Student: What is the target, and where does the binder sit on it?

Tutor: It is a DivIVA domain-containing protein from Aeromicrobium, possibly just one domain of it. The site spans helices and neighbouring loops, with a mix of hydrophobic and charged residues. Every structure and outcome we discuss is a computed prediction, not a measurement.

Student: Here is the target sequence: MSGPVFRTTRWRTGYRVDDVDDFLADVLPRVTDRPDPALAERIVQARFATVHLGAGYDMSDVDAYLDDLVGRVGGPPAPGA

The starting design, a 66-residue minibinder, is our first reference: SLEEEIEEIIDEIEQRIRVFRRKMKLLAASGGGSASEVERAFEAFMEEIFEALKRLIAAIRKLEKQ

Modelled complex:
Amino acid sequence: MSGPVFRTTRWRTGYRVDDVDDFLADVLPRVTDRPDPALAERIVQARFATVHLGAGYDMSDVDAYLDDLVGRVGGPPAPGA
Amino acid sequence: SLEEEIEEIIDEIEQRIRVFRRKMKLLAASGGGSASEVERAFEAFMEEIFEALKRLIAAIRKLEKQ
Repeated sequence: MSGPVFRTTRWRTGYRVDDVDDFLADVLPRVTDRPDPALAERIVQARFATVHLGAGYDMSDVDAYLDDLVGRVGGPPAPGA
Repeated sequence: SLEEEIEEIIDEIEQRIRVFRRKMKLLAASGGGSASEVERAFEAFMEEIFEALKRLIAAIRKLEKQ
């Protein structure tokens, strides 16, 4: 399976889909197995417009993905490299 | 409306908390970060939250006058 899959919201605030998709389309191709502190900081500072009605991405799903991603991008090099 | 303004400020506060959490996870992943990096991140976070809370209190006071 390619790329992350986020649940969409209906009855609560979610992240604007285009903002999240545009951000990940820019960031994910730059992720490698080597630490990249500048990219990690971009991920740390990511903010997305919210939507209160209509479809948005579930904020918990997006936040959990970004939390994991920042650890991988900014953490120590992969062992055995 | 005042209710919409209050909701927007709460959304801003929640996003600031999420950004701060990601910063702390990054510092932990990179070996804990230096004490000065943690201190600067915390100070920036607290300043931003304090300003948002001042705006929230002001909005709530306006709503109480209705």

The binder's R16, in its first helix, lies close to the target's R47. Would R16L strengthen how the binder grips the target?

Tutor: Yes, it is predicted to strengthen binding. L16 only grazes R47, but E48 in the binder's second helix gains a salt bridge to it. Removing a positive charge probably relieves repulsion and lets that pair form. This design becomes the reference, the best so far, on which further swaps are made and judged.

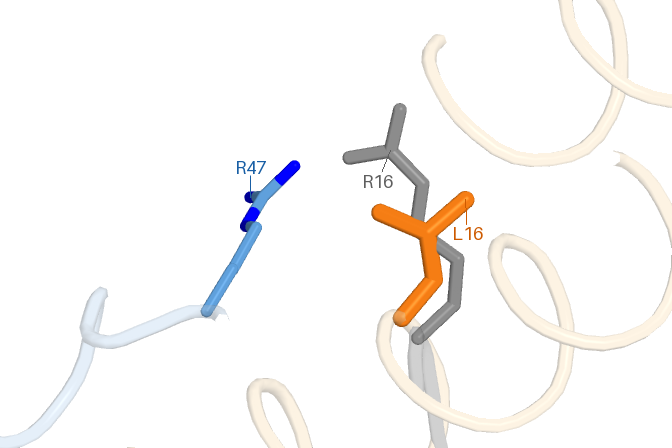
R16L is shown beside target R47, with the old side chain gray, the new one orange and the target residue blue. Each close-up shows one of several predicted models, with close polar atoms joined by dashes; the text follows the consensus of the predictions, so the two can differ.

Student: Binder L26 rests against target A40, V44, V70 and G74. In the model, does L26V tighten or loosen the complex?

Tutor: It loosens the modelled complex, so L26 stays. Valine reaches only V44 and V70, and binder V19 loses contact with V44. The shorter side chain seems to underfill this hydrophobic patch.

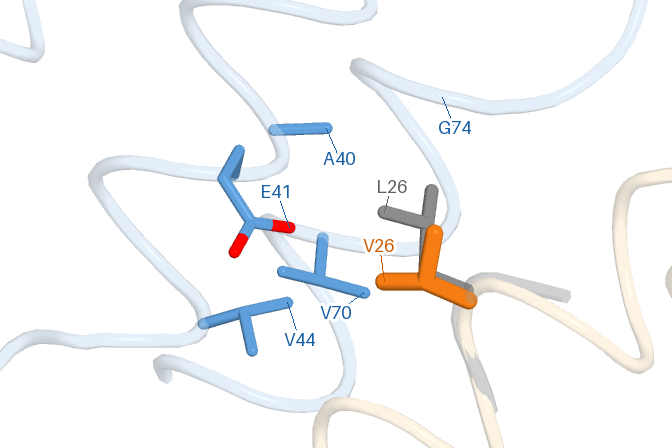
L26V is shown with target A40, E41, V44, V70 and G74.

Student: Binder Q15 touches target Y15 and R47 and hydrogen-bonds to the backbone of F48. What would you anticipate from Q15D?

Tutor: Essentially no change in predicted binding, so we keep Q15. Of those contacts, aspartate retains only R47. Other contacts shift too, and a new hydrogen bond from binder R18 to target Y15 may help offset the losses.

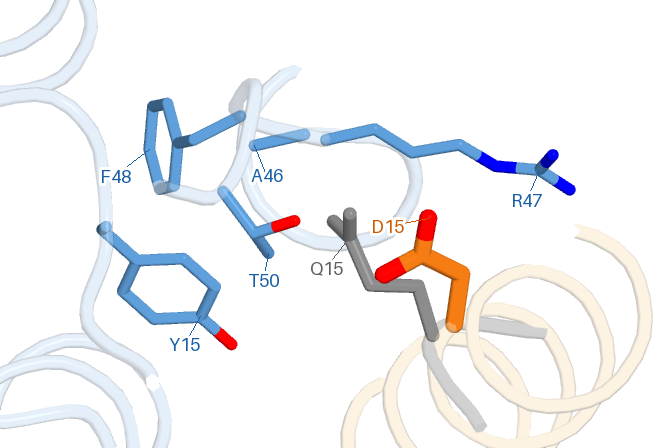
Q15D is shown with target Y15, R47 and F48.

Student: Take Q15 and L26 again, plus binder R18, which forms a salt bridge with target D63. Does Q15E/R18I/L26G damage binding?

Tutor: It does; predicted binding suffers greatly, and the reference stands. The model cannot place the binder reliably, so there are no contacts to read. Glycine removes the leucine's packing surface and tends to destabilize helices, which makes it a suspect, but the three swaps cannot be separated here.

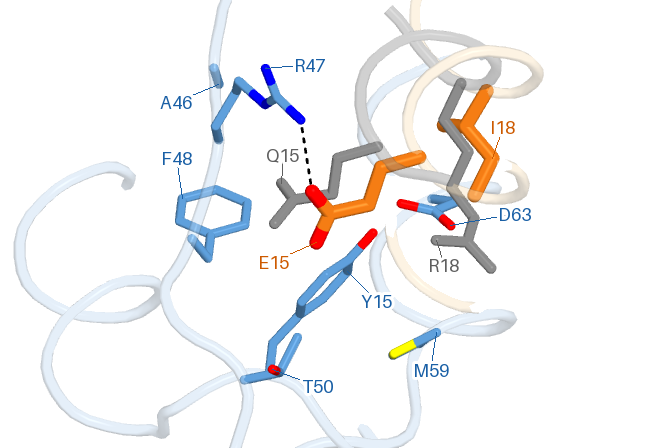
Q15E and R18I are shown with target Y15, R47, F48, M59 and D63.

Student: Binder D11 hydrogen-bonds to target T50 and H52 and leans on T50. Would D11A strengthen the grip?

Tutor: No, it weakens the predicted grip, and D11 stays. Alanine still touches T50 but makes neither hydrogen bond, and the salt bridge from binder R21 to target D67 also disappears. This target loop appears to need a polar partner here.

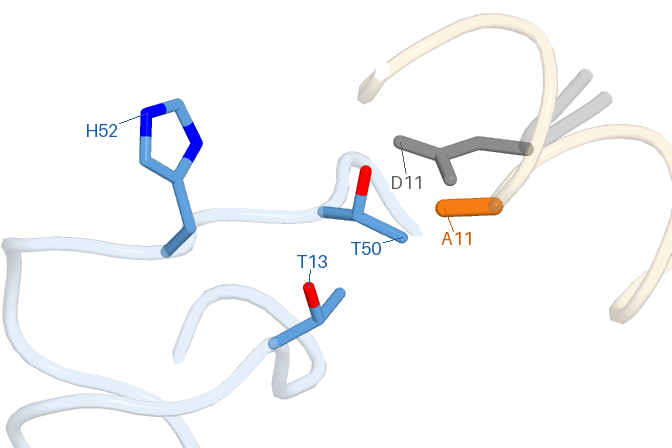
D11A is shown with target T13, T50 and H52.

Student: Binder E7 hydrogen-bonds to target H52, Q15 to the target's F48 backbone, and binder K25 pairs with target D67. Does E7M/Q15R/K25R tighten or loosen the complex?

Tutor: It loosens the modelled complex severely, so none of these swaps is kept. No dependable bound arrangement emerges. An arginine at binder position 15 might repel target R47, but this design does not isolate that effect.

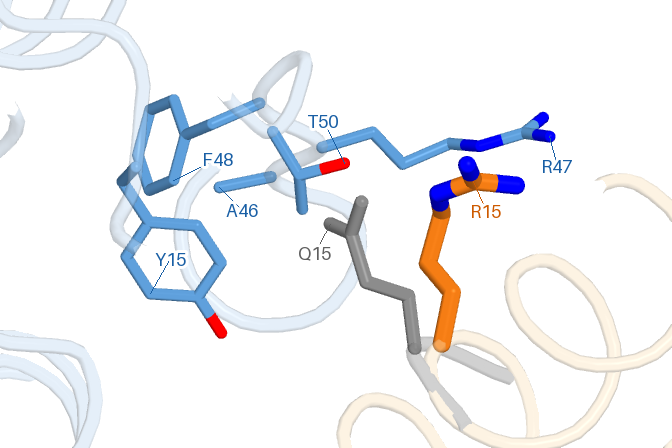
Q15R is shown with target Y15, R47, F48 and T50.

Student: Binder R22 hydrogen-bonds to the target backbone at I43, V44 and A46, lies against V44 and L66, and forms a salt bridge with D63. What would you expect from R22N?

Tutor: A decline in predicted binding, so R22 stays. Asparagine keeps only the packing against V44. It is probably too short to span the site, and it has no charge to offer D63. Binder R18 picks up the bond to A46, apparently without making up the loss.

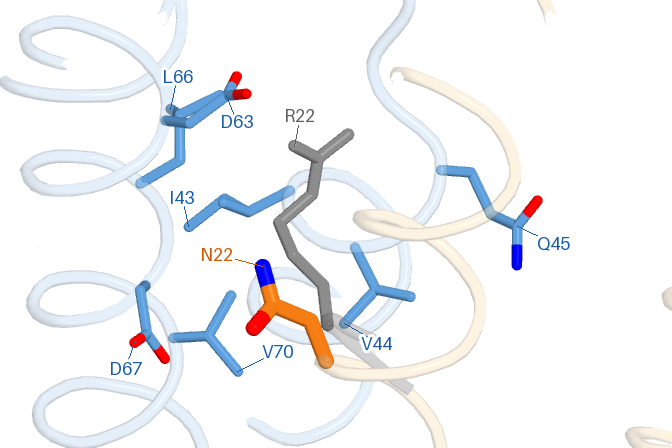
R22N is shown with target I43, V44, D63 and L66.

Student: Back to binder Q15, against target Y15, R47 and the F48 backbone. Does Q15L damage binding?

Tutor: It doesn't; predicted binding is stable, and the reference is unchanged. Leucine gives up the backbone bond and settles against target Y15 and T50. Since aspartate is tolerated too, that bond looks dispensable.

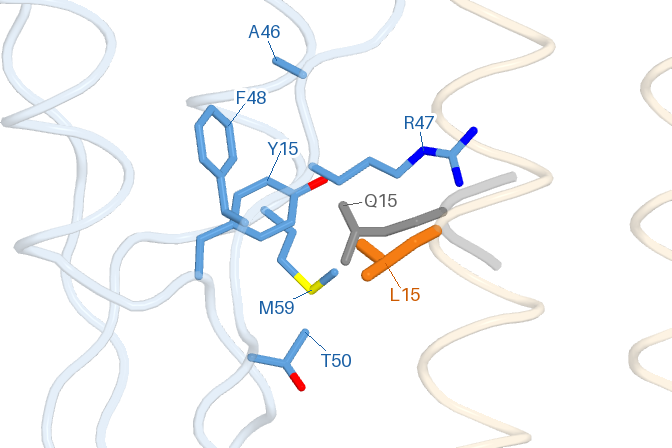
Q15L is shown with target Y15, R47, F48 and T50.

Student: And binder R22, with its bonds to the target backbone and D63: would R22P strengthen the grip?

Tutor: No, the predicted grip is far weaker, and we keep R22. The model finds no convincing way to seat the binder. Proline cannot make arginine's bonds and probably also distorts the helix, which could explain why it fares worse than asparagine.

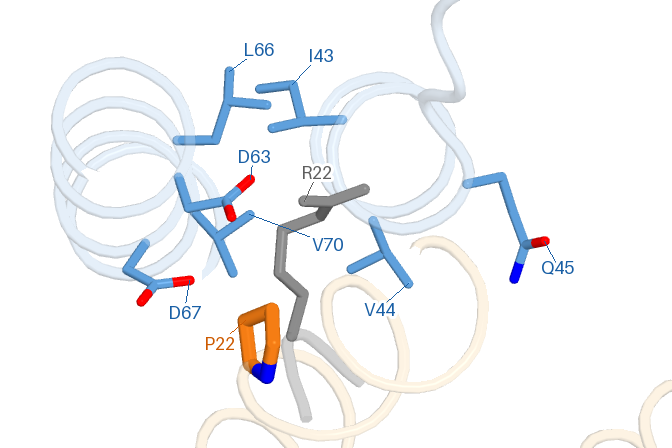
R22P is laid onto the earlier design's pose, with target I43, V44, D63 and L66.

Student: Binder A29 only brushes target G71, G74, G75 and P76. Does A29V tighten or loosen the complex?

Tutor: It tightens the modelled complex, and V29 joins the reference. Valine sits snugly against the three glycines. Having no side chains, they leave the backbone exposed, and the larger residue likely covers that surface better.

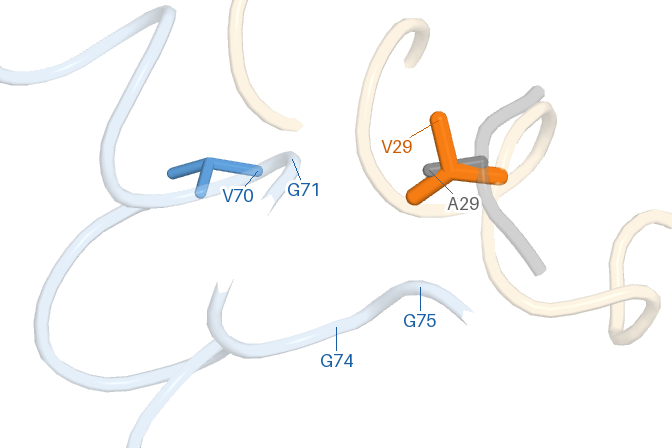
A29V is shown with target V70, G71, G74 and G75.

Student: Binder K25 now rests on target V70. What would you anticipate from K25R alone?

Tutor: Essentially no predicted change, so it is not adopted. Arginine lies against target D67 and hydrogen-bonds to its backbone, while binder R22 loses contact with V70, perhaps an even trade. This suggests K25R was not the main problem in E7M/Q15R/K25R, though the reference has since changed.

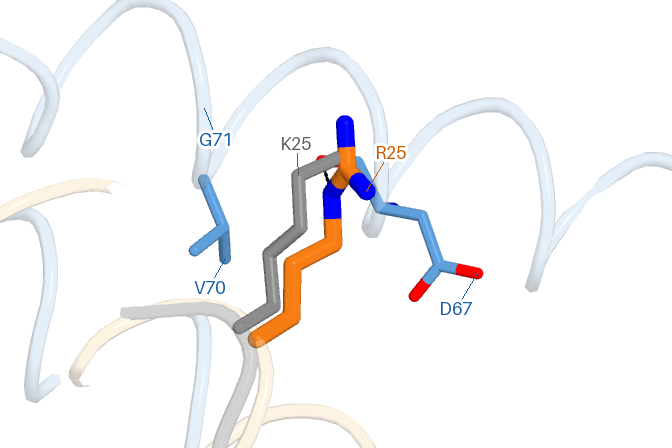
K25R is shown with target D67, V70 and G71.

Student: Binder R18 packs against target D63 and forms a salt bridge with it. Assess whether R18N damages binding.

Tutor: It doesn't; computed binding holds steady, and R18 remains. Asparagine hydrogen-bonds to D63, and binder K25 gains a bond to the backbone of target D67. A neutral polar contact seems enough here.

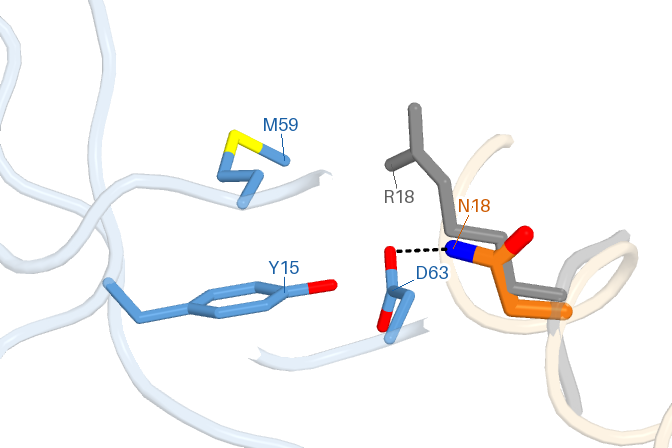
R18N is shown with target Y15, M59 and D63.

Student: Binder E14 has no lasting contact with the target. Would E14Y strengthen the grip?

Tutor: Yes, it strengthens predicted binding, and Y14 is carried forward. Tyrosine lies against target M59 and D63 and hydrogen-bonds to D63. Nearby salt bridges rearrange: binder R18 gains one to target D67, while binder R21 and R22 lose theirs. The benefit probably comes from the ring covering new surface, and perhaps from removing a negative charge near D63.

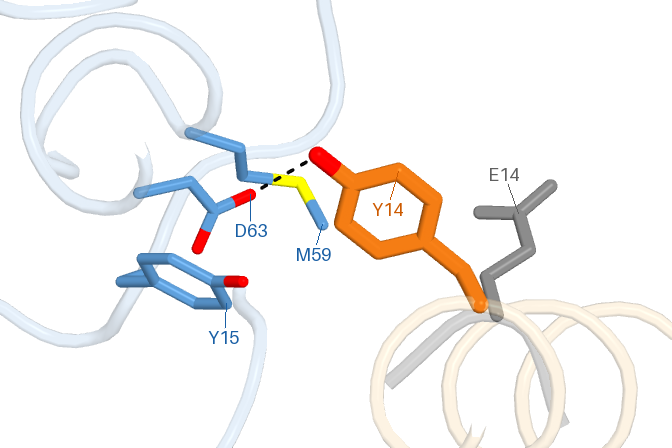
E14Y is shown with target Y15, M59 and D63.

Student: In this reference, binder E7 skims target H52, binder E8 has no steady contact, and binder K25 just reaches target D67, V70 and G71. Does E7L/E8D/K25I tighten or loosen the complex?

Tutor: It tightens the modelled complex, so all three swaps enter the reference. L7 rests on H52, D8 hydrogen-bonds to it, and I25 presses against D67 and V70. Binder R21 and R22 regain their salt bridges, although L26 loses touch with target V70. Closer packing at both places may help, but no single swap can take the credit.

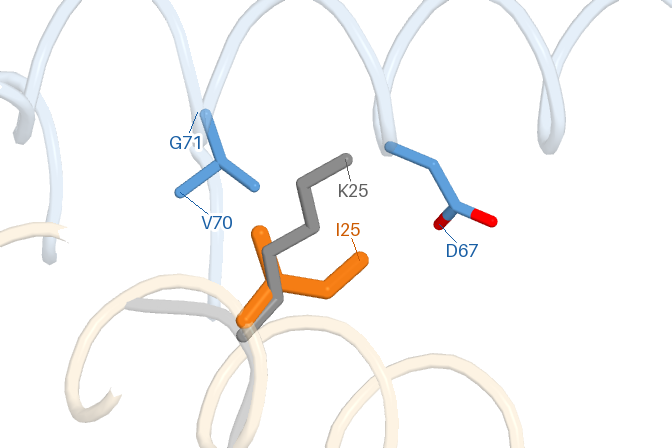
K25I is shown with target D67, V70 and G71.

Student: Binder V19 sits against target V44, Q45 and R47. What outcome would you expect from V19I?

Tutor: Essentially no change in the prediction, so V19 stays. Isoleucine touches the same residues, and its extra carbon apparently finds nothing useful to fill.

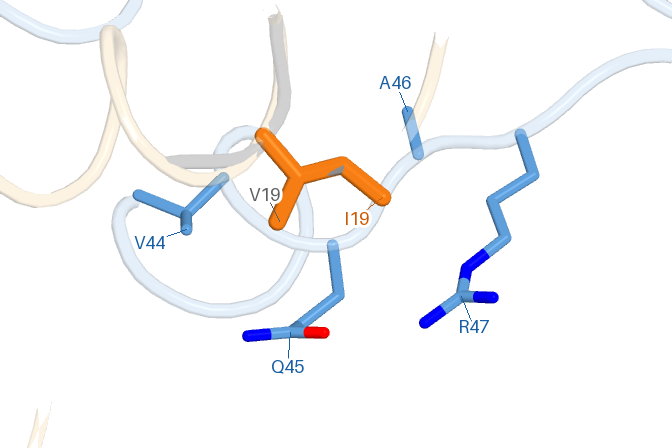
V19I is shown with target V44, Q45, A46 and R47.

Student: Binder L16 only grazes target R47. Does L16V damage binding?

Tutor: It doesn't; predicted binding is stable, and we keep L16. Valine's contact with R47 is just as faint. That supports the idea that R16L helps by removing a charge, with little owed to leucine's shape.

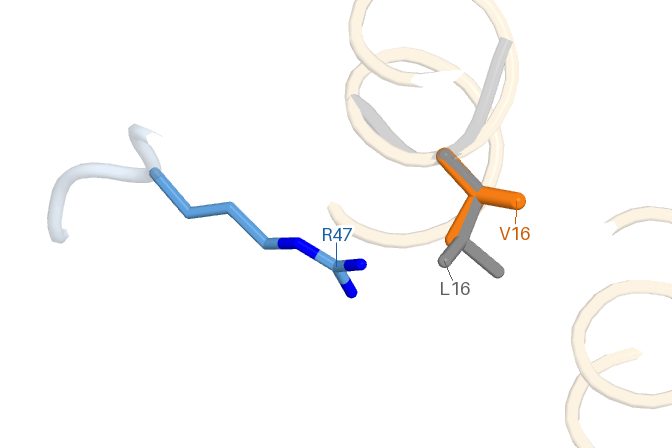
L16V is shown with target R47.

Student: Binder R21 forms a salt bridge with target D67. Would R21N strengthen the grip?

Tutor: No, predicted binding stays roughly where it was, and R21 remains. Asparagine hardly reaches D67. Binder D8 also loses its bond to target H52, and binder R22 its salt bridge to target D63. The contacts do not explain why these losses cost so little.

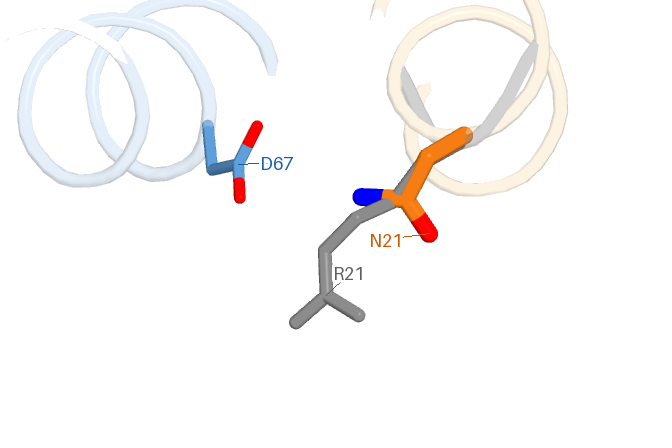
R21N is shown with target D67.

Student: Which design comes out best overall?

Tutor: The one carrying E7L/E8D/E14Y/R16L/K25I/A29V. It is predicted to bind far better than the start, and the model is confident about its interface. Its sequence is: SLEEEILDIIDEIYQLIRVFRRKMILLAVSGGGSASEVERAFEAFMEEIFEALKRLIAAIRKLEKQ

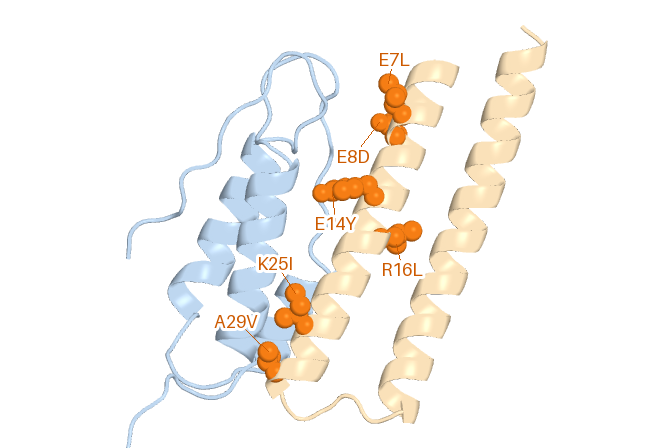
The whole final complex is shown with the target pale blue, the binder pale orange and the side chains that differ from the start as orange spheres.

Student: So what does this target want from a binder?

Tutor: The predictions favor one long helix laid across the site, with three positions that are costly to change. Binder position 11 suits an aspartate that hydrogen-bonds to target T50 and H52. Position 22 suits an arginine reaching both the target backbone around V44 and the acidic D63. Position 26 suits a leucine, long enough to fill the patch around target A40, V44 and G74.

Around these, they favor a tyrosine at 14 against target M59 and D63, a valine at 29 against the target's glycines, and an uncharged residue at 16, leaving target R47 to pair with binder E48. The binder's L7, D8 and I25 are supported only as a group, while positions 15, 18, 19 and 21 tolerate the single swaps tried.

They argue against a positive charge at binder position 16, against shortening the side chains at 11, 22 or 26, and especially against proline at 22, within the helix that carries the interface.